Designing a minibinder for an HTH marR-type domain-containing protein from Massilimicrobiota

Target sequence: MDYRKCARELIGYMIENEQLFKFCHGDVSEIARGEGAVLLYLMDNDGVNASEISQRFDINTSRVAAVLNALSKKGFIERAVDPLDKRKIRVFITDRGRQFASKRKKEVESYFQMLLEHLGEEDTQEYLRLSSKMNQLIKQLKSGI

Starting binder sequence: SKQIERDIKLAKKVQRIGDKLAKEYYKKHPGEGDANPVFLFIAMFKPWNNLILQTLIAMKKAQ

Here is the predicted structure of the unmutated complex.
């Protein structure tokens, strides 16, 4: 069994779930938690508006601005005025941001790979099936509500 | 059904293994924030598995 591929599949279901991106607050900086999630989102969604980030993560405008400022200070993103709507800000991931996010993604994959290796082949297959069904159920509940 | 009970047992097993792995990795890597991949693993894993477990428990009660 290719446990690394299984870990990528599992992470895929988690990333699609809005609950993961609304992760809980703690005494650890919630900005740092939001920074990682936003940067991973930008890997596949380069150039989105800041309002789209606010909606995707269900966070207010001042919170989004704080996250984007922190990422910009680290050199992970750049912001530009949308040429089609001067009131909107488009957010772009930098090469440095992509390198950091890619490395971080691989490290997270290794932890999930270890989790699945401890489960073994049968339980890994069953957990992936269960995770896929849960993801489908969540999508249905959002549509039917 | 018997499948829901099997699924609950699986989600509980996943919870125990995930908690154990998180504790072991946190001891080795006590950093915080986005620079610590153990923190991101915990932040993704615990809400996800808890959602699965609580949903299954609710479905069992509705039987």
């Amino acid at each position: 069994m290719d446990y690394r591929k299984c870990a990528r599949e599992l992470i895929g279901y988690m990333i699609e779930n809005e609950q993961l991106f609304k992760f809980c607050h703690g005494d650890v900086s919630e900005i740092a938690r939001g920074e990682g999630a936003v940067l991973l989102y930008l890997m596949d969604n380069d150039g989105v508006n800041a309002s789209e980030i606010s909606q995707r993560f269900d966070i207010n405008t001042s919170r989004v601005a704080a996250v984007l400022n922190a990422l910009s200070k680290k050199g992970f993103i750049e912001r530009a005025v949308d040429p089609l709507d001067k009131r909107k800000i488009r957010v772009f991931i930098t090469d440095r941001g992509r390198q950091f996010a890619s490395k971080r993604k691989k490290e997270v994959e290794s932890y999930f790979q270890m989790l699945l290796e401890h489960l073994g082949e049968e339980d890994t297959q069953e957990y992936l099936r269960l995770s896929s069904k849960m993801n489908q159920l969540i999508k249905q509940l959002k549509s039917g509500i | 059904s018997k499948q829901i009970e099997r699924d609950i047992k699986l989600a509980k097993k996943v919870q125990r293994i995930g908690d154990k792995l998180a504790k072991e990795y946190y001891k080795k890597h006590p950093g915080e924030g986005d620079a610590n991949p153990v923190f991101l693993f915990i932040a993704m894993f615990k809400p996800w598995n808890n959602l699965i477990l609580q949903t299954l428990i609710a479905m069992k009660k509705a039987q």

All structures and binding effects described here come from computation, not from measurement.

1. Is the M44L candidate worth synthesizing if we want tighter binding? Probably not; predicted binding looks unchanged. In the binder's second helix, methionine rests against target M14 and F112, while the shorter leucine keeps only F112. Other contacts come and go, suggesting that the touch on M14 is dispensable. The starting sequence remains the working design.

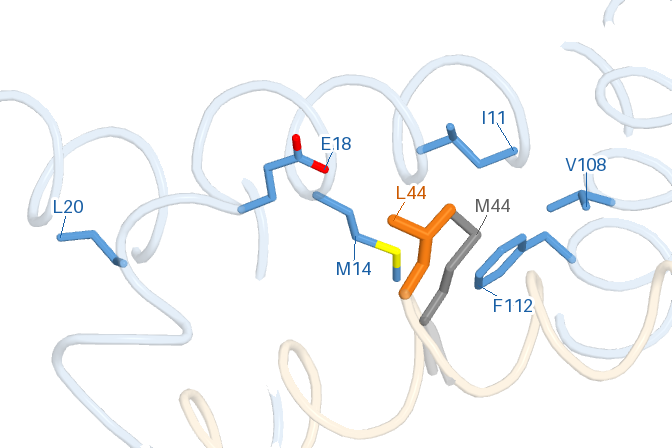
M44L near target M14 and F112, with the old side chain gray, the new one orange and target residues blue. Dashes in these pictures mark polar contacts in a single prediction; the text follows the consensus of the predictions, so the two can differ.

2. How does the D34R candidate bind compared with the working design? About equally well, by prediction. The loop aspartate hydrogen-bonds with target G36 and R104, but sits beside the like-charged E35. Arginine removes that repulsion yet finds no lasting partner, so the gain and the loss may cancel. We keep aspartate.

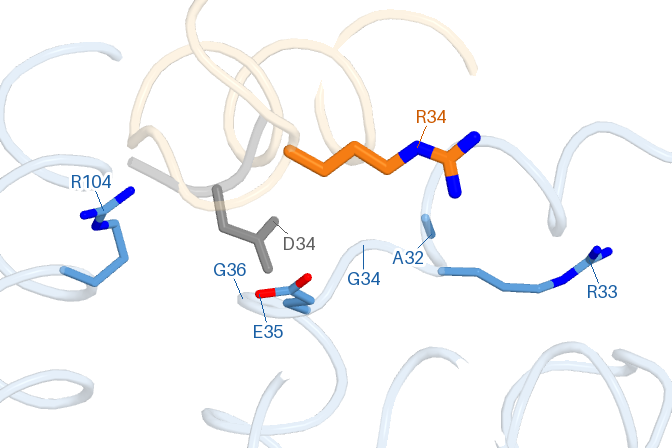
D34R with target E35, G36 and R104.

3. If we swap in A22S, does the binder hold the target any differently? Yes, it is predicted to hold on better. In the first helix, alanine has no stable contact, whereas the serine's backbone hydrogen-bonds to target Y111. Binder L21 also reaches target Y111 and H118, and binder Y25 bonds to target E107, though some contacts elsewhere lapse. Since the new bond uses the backbone, serine may help by changing how the helix sits. A22S enters the working design.

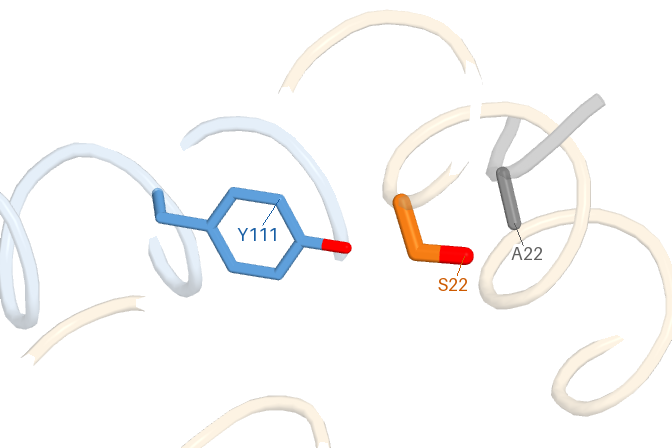
A22S beside target Y111.

4. Is binding impaired by E32N? Yes, the model says it is. The loop glutamate lies against target F100 and forms a salt bridge with R104. Asparagine, shorter and neutral, does neither and only grazes target K74. The bond from binder S22 to target Y111 also disappears. Losing the charge pair is a plausible cause, and glutamate stays.

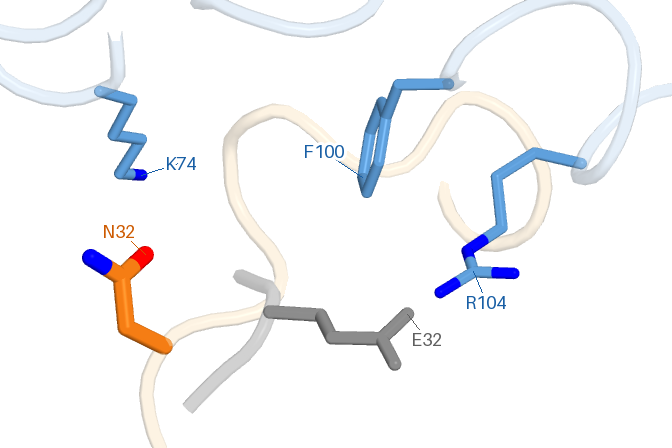
E32N with target K74, F100 and R104.

5. Would M44K be worth making for a tighter binder? Probably not; computed binding is about the same. In the working design, this methionine touches target M14 and F21. Lysine exchanges those nonpolar contacts for a salt bridge with target E18. With leucine also tolerated, the position seems to have several equally useful options. Methionine is retained.

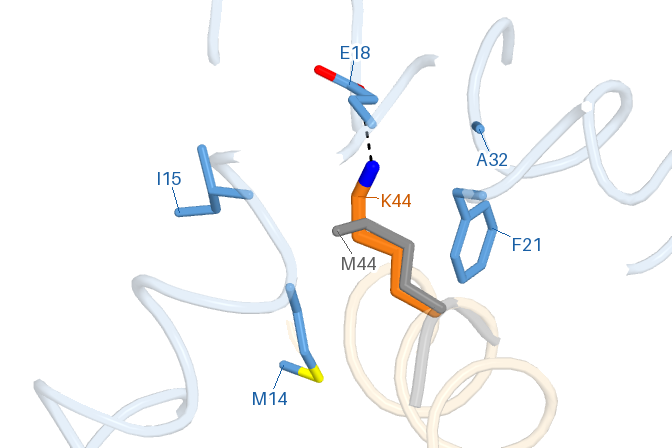
M44K with target M14, E18 and F21.

6. How does the W48Y candidate compare with the working design? It is expected to bind much the same. The second-helix tryptophan covers target Y13, M14, N17, F21, S131, M134 and I138, and hydrogen-bonds to S131. The smaller tyrosine gives up F21, M134 and I138, but bonds to N135 and the S131 backbone. Polar contacts may make up for the lost coverage. We stay with tryptophan.

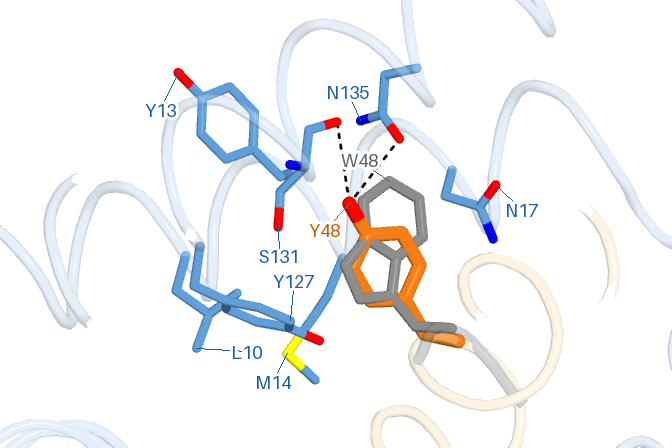
W48Y with target Y13, M14, N17, S131 and N135.

7. Do G18H and A35I together change the binder's hold? Yes, the predicted hold improves. In the first helix, glycine only brushes target Y111 and L115, while histidine rests against both and hydrogen-bonds to Y111. In the loop, alanine touches target K74 and F76, and isoleucine extends that reach to E35 and F100. Both substitutions plausibly fill spare room, but arriving together, neither can claim the credit alone. Both join A22S in the working design.

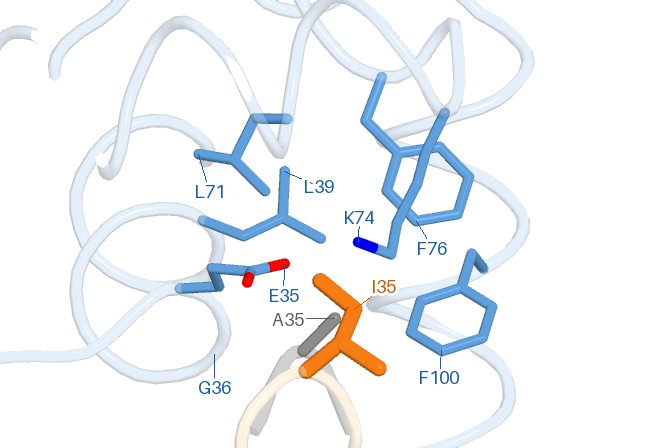
A35I with target E35, K74, F76 and F100.

8. Does I35D impair binding? Yes, predicted binding weakens. Aspartate forms a salt bridge with target K74, but loses isoleucine's contacts with the rings of F76 and F100 and brings a negative charge close to target E35. The likely lesson is that a salt bridge cannot repay lost hydrophobic contact and added repulsion in this site. Isoleucine stays.

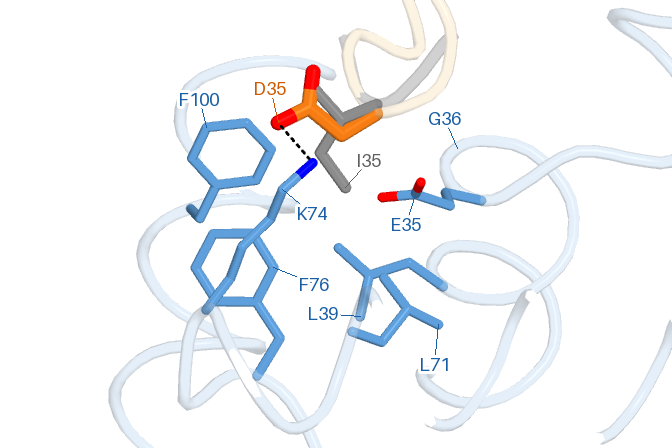
I35D with target E35, K74, F76 and F100.

9. Is a candidate carrying E32D and F45H worth synthesizing for tighter binding? Probably not; the prediction hardly moves. The shorter aspartate preserves the loop's salt bridge to target R104, consistent with charge mattering there. In the second helix, histidine keeps phenylalanine's contacts with target M14, F112, L115 and Y127, loses L10 and adds a hydrogen bond to Y127. Meanwhile binder H18 loses its bonds to target Y111. Opposing effects could be hidden in this pair, and neither substitution is adopted.

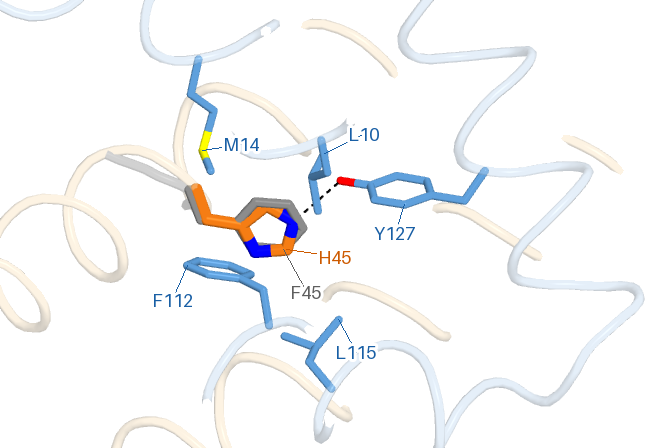
F45H with target L10, M14, F112, L115 and Y127.

10. How does I52L bind relative to the working design? Just about as well, in the model. Both side chains reach from the second helix to target Y127, L130 and M134, although binder N49 loses some contact with Y127. This patch appears to accept either branching pattern in a hydrophobic residue of this size. We keep isoleucine.

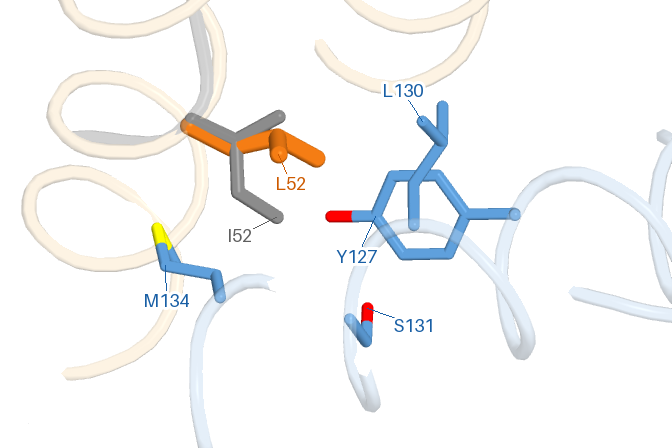
I52L with target Y127, L130 and M134.

11. If we swap in D34V and L40K, is the hold any different? Yes, the binder is predicted to lose some grip. Valine maintains backbone bonding with target E35 and G36 and removes a like charge, but drops aspartate's contacts with I31 and G34. Binder L40, in the second helix, nestles against target I31, A32 and A37; lysine keeps only A37 and pairs with target E18. Uncovering I31 may be costly, though we cannot divide the blame. Both substitutions are set aside.

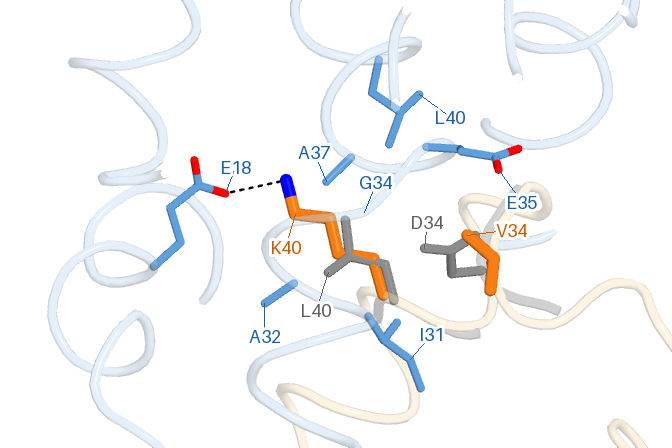
D34V and L40K with target E18, I31, A32, E35 and A37.

12. Is binding impaired by P37L? No, it is predicted to be preserved. Near the start of the second helix, proline touches target L40 and R104. Leucine keeps both and adds target G36 and A101, while binder Y25 loses its hydrogen bond to target E107. A larger nonpolar residue seems to fit without any net benefit, so proline remains.

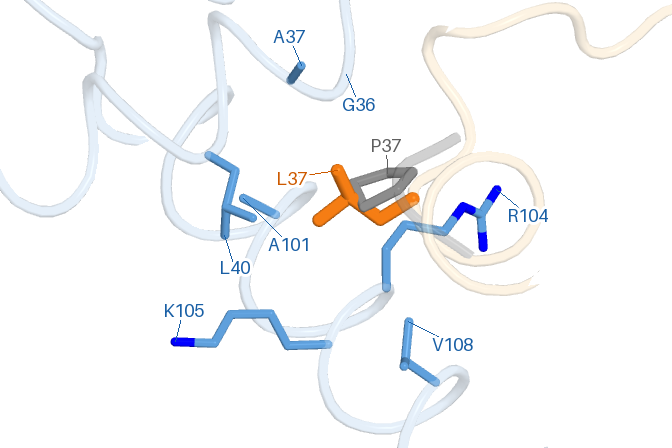
P37L with target G36, L40, A101 and R104.

13. Should we synthesize I35D with P47K in pursuit of tighter binding? No, the computation suggests it binds worse. Aspartate again trades target F76 and F100 for a salt bridge to K74 beside the like-charged E35. In the second helix, proline fits against target F21, C24 and V28, whereas lysine merely skims F21. Since I35D is unfavorable alone, we cannot tell whether P47K adds harm. The working design is unchanged.

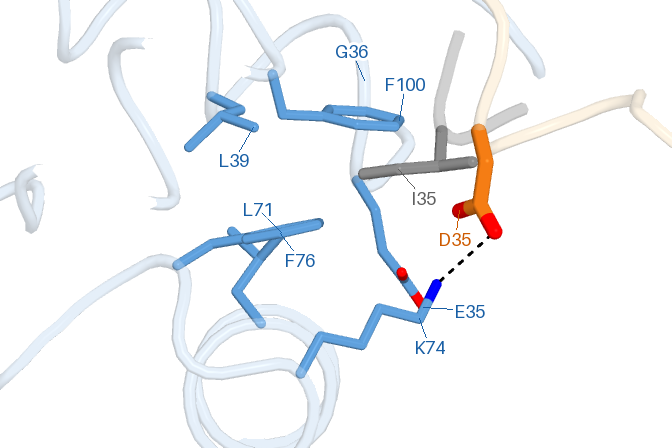
I35D with target E35, K74, F76 and F100.

14. How does the P37E candidate bind compared with the working design? More weakly, by prediction. Glutamate still touches target R104 but forms no salt bridge with it, and proline's contact with target L40 is gone. Leucine keeps that contact and is tolerated, so we can infer that this site prefers a nonpolar side chain despite the nearby positive charge. Proline stays.

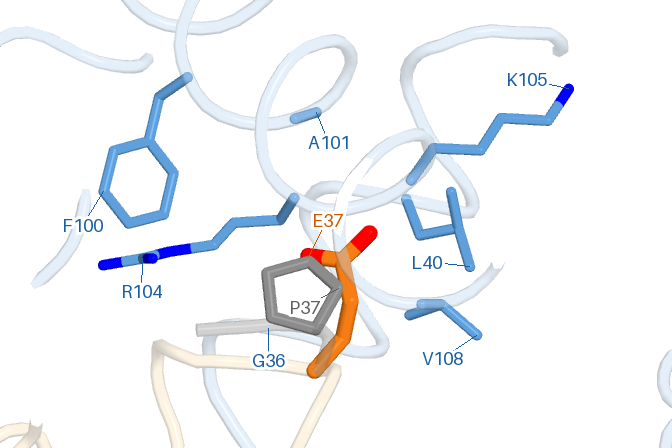
P37E with target L40 and R104.

15. Does the loop pair I35A and N36E alter the hold? Yes, the modelled hold loosens. Alanine retains only target E35, giving up K74, F76 and F100. Glutamate turns asparagine's hydrogen bond with target R104 into a salt bridge. That may not offset the vacated hydrophobic site, though this candidate does not separate the two effects. Neither is carried forward.

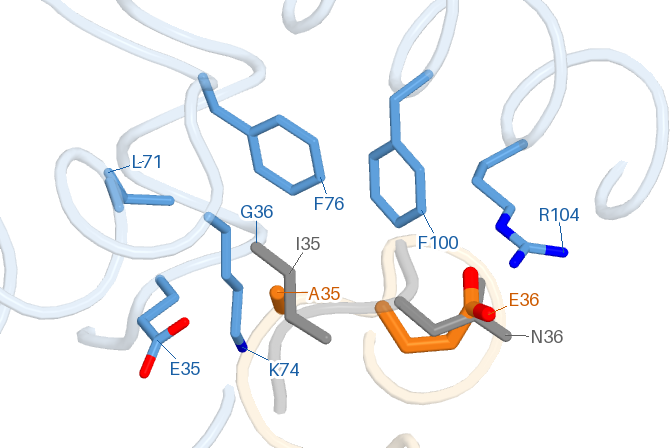
I35A and N36E with target E35, K74, F76, F100 and R104.

16. Is binding impaired by I42K? Yes, according to the prediction. Both isoleucine and lysine lie against target Y111 from the second helix, and no contact is lost elsewhere, so the contacts do not explain the result. Perhaps an unpaired charge is unwelcome so close to the interface. We retain isoleucine.

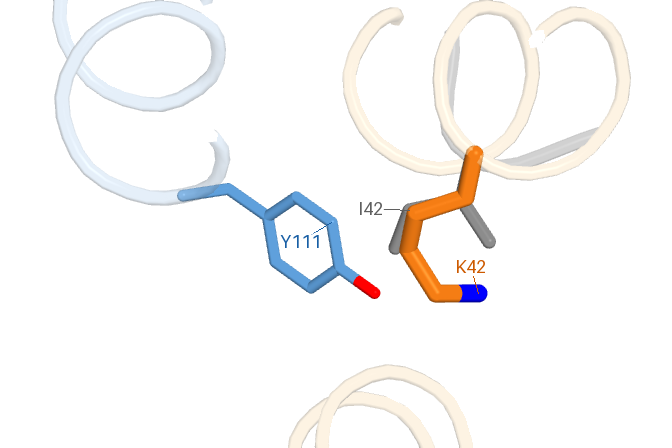
I42K beside target Y111.

17. Is the I35L and F39P candidate worth making for tighter binding? No, it is expected to bind worse. Leucine keeps target K74, F76 and F100 but loses E35, and binder D34 loses its bond to the E35 backbone. At binder position 39, phenylalanine and proline both make only glancing contact with target I31. Proline can disrupt a helix, so the cause might be the second helix's shape, the loop's fit, or both. We adopt neither substitution.

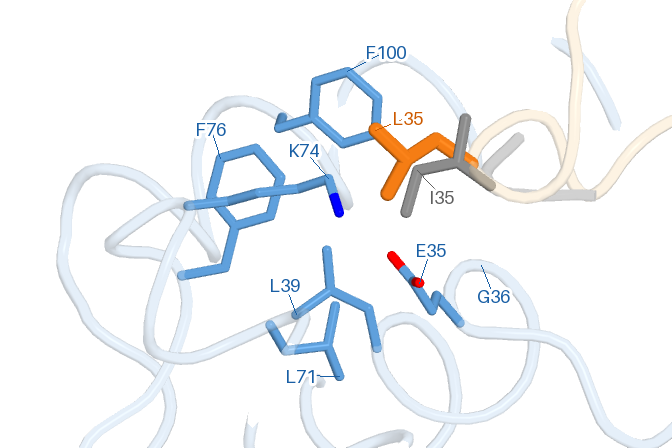
I35L with target E35, K74, F76 and F100.

18. How does I35F with L51R compare with the working design? Its computed binding is weaker. Phenylalanine retains target E35, K74 and F100 but misses F76, and binder D34 loses contact with target E35. In the second helix, arginine leaves leucine's partner, target M134, for F21. Either a bulky ring in the loop or a charge beside nonpolar surface could be responsible. The working design stands.

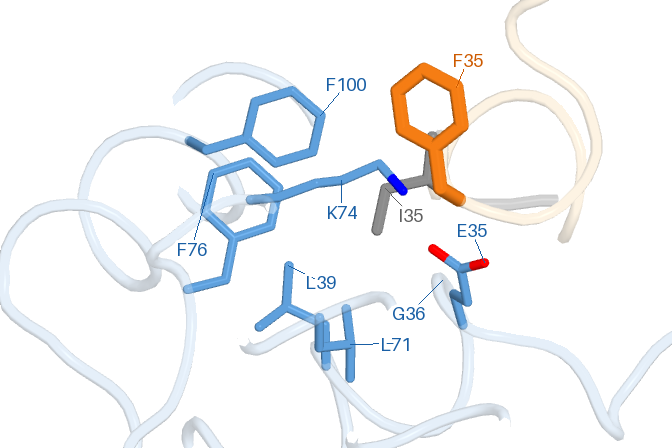
I35F with target E35, K74, F76 and F100.

19. If we swap in N36I and P47E, does the binder hold on differently? Yes, it is predicted to hold less well. Isoleucine gives up the loop asparagine's hydrogen bond to target R104 but spreads across target G36, L40, F100, A101 and R104. Glutamate abandons proline's contacts with target F21, C24 and V28 and scarcely reaches L20. Leaving that nonpolar patch may outweigh the loop's added contact, but neither substitution is tested alone, and neither is kept.

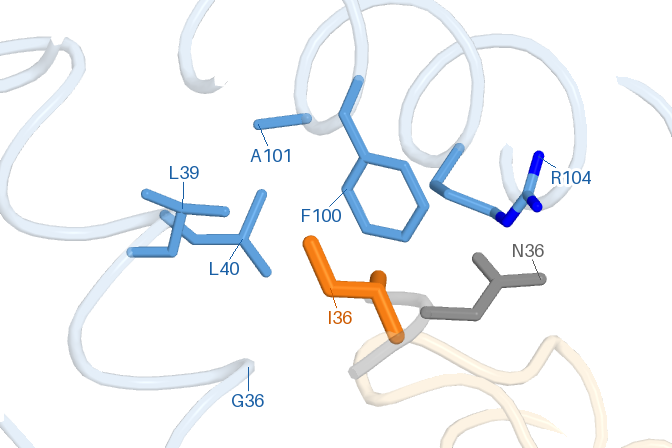
N36I with target G36, L40, F100, A101 and R104.

The best design overall carries G18H, A22S and A35I. It is predicted to bind far better than the starting design, and its modelled interface is a confident one.

Final binder sequence: SKQIERDIKLAKKVQRIHDKLSKEYYKKHPGEGDINPVFLFIAMFKPWNNLILQTLIAMKKAQ

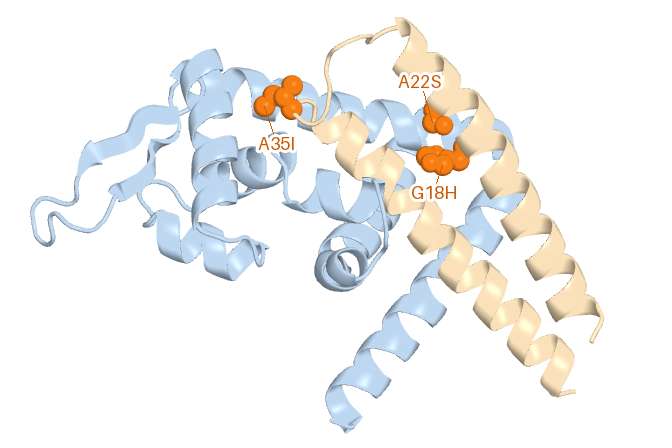
The whole final complex, with the target pale blue, the binder pale orange and the side chains that differ from the start as orange spheres.

So what does this target want from a binder? Along the first helix, the predictions favor close contact around target Y111 and L115, supplied by binder H18, L21 and S22, with hydrogen bonds from H18 and the S22 backbone. In the loop, they favor isoleucine at binder position 35 against target F76 and F100, and an acidic residue at position 32 to pair with target R104. Every candidate that replaces I35 fares worse in the model, although only aspartate is tested alone.

Along the second helix, the predictions favor nonpolar side chains at binder position 37, facing target L40, and at position 42, facing target Y111. Binder L40 and P47 cover further nonpolar patches and seem worth keeping, on the weaker evidence of paired substitutions. Binder F41, F45 and W48 provide broad aromatic contact with the target's helices. There is room for variation, with leucine or lysine at binder position 44, tyrosine at 48 and leucine at 52 all leaving predicted binding about the same.

The main thing to avoid, by these predictions, is a charge at binder position 35, 37 or 42, at least of the kinds tried, along with loss of the charge at 32. A nearby lysine or arginine on the target is not reason enough to surrender a hydrophobic contact.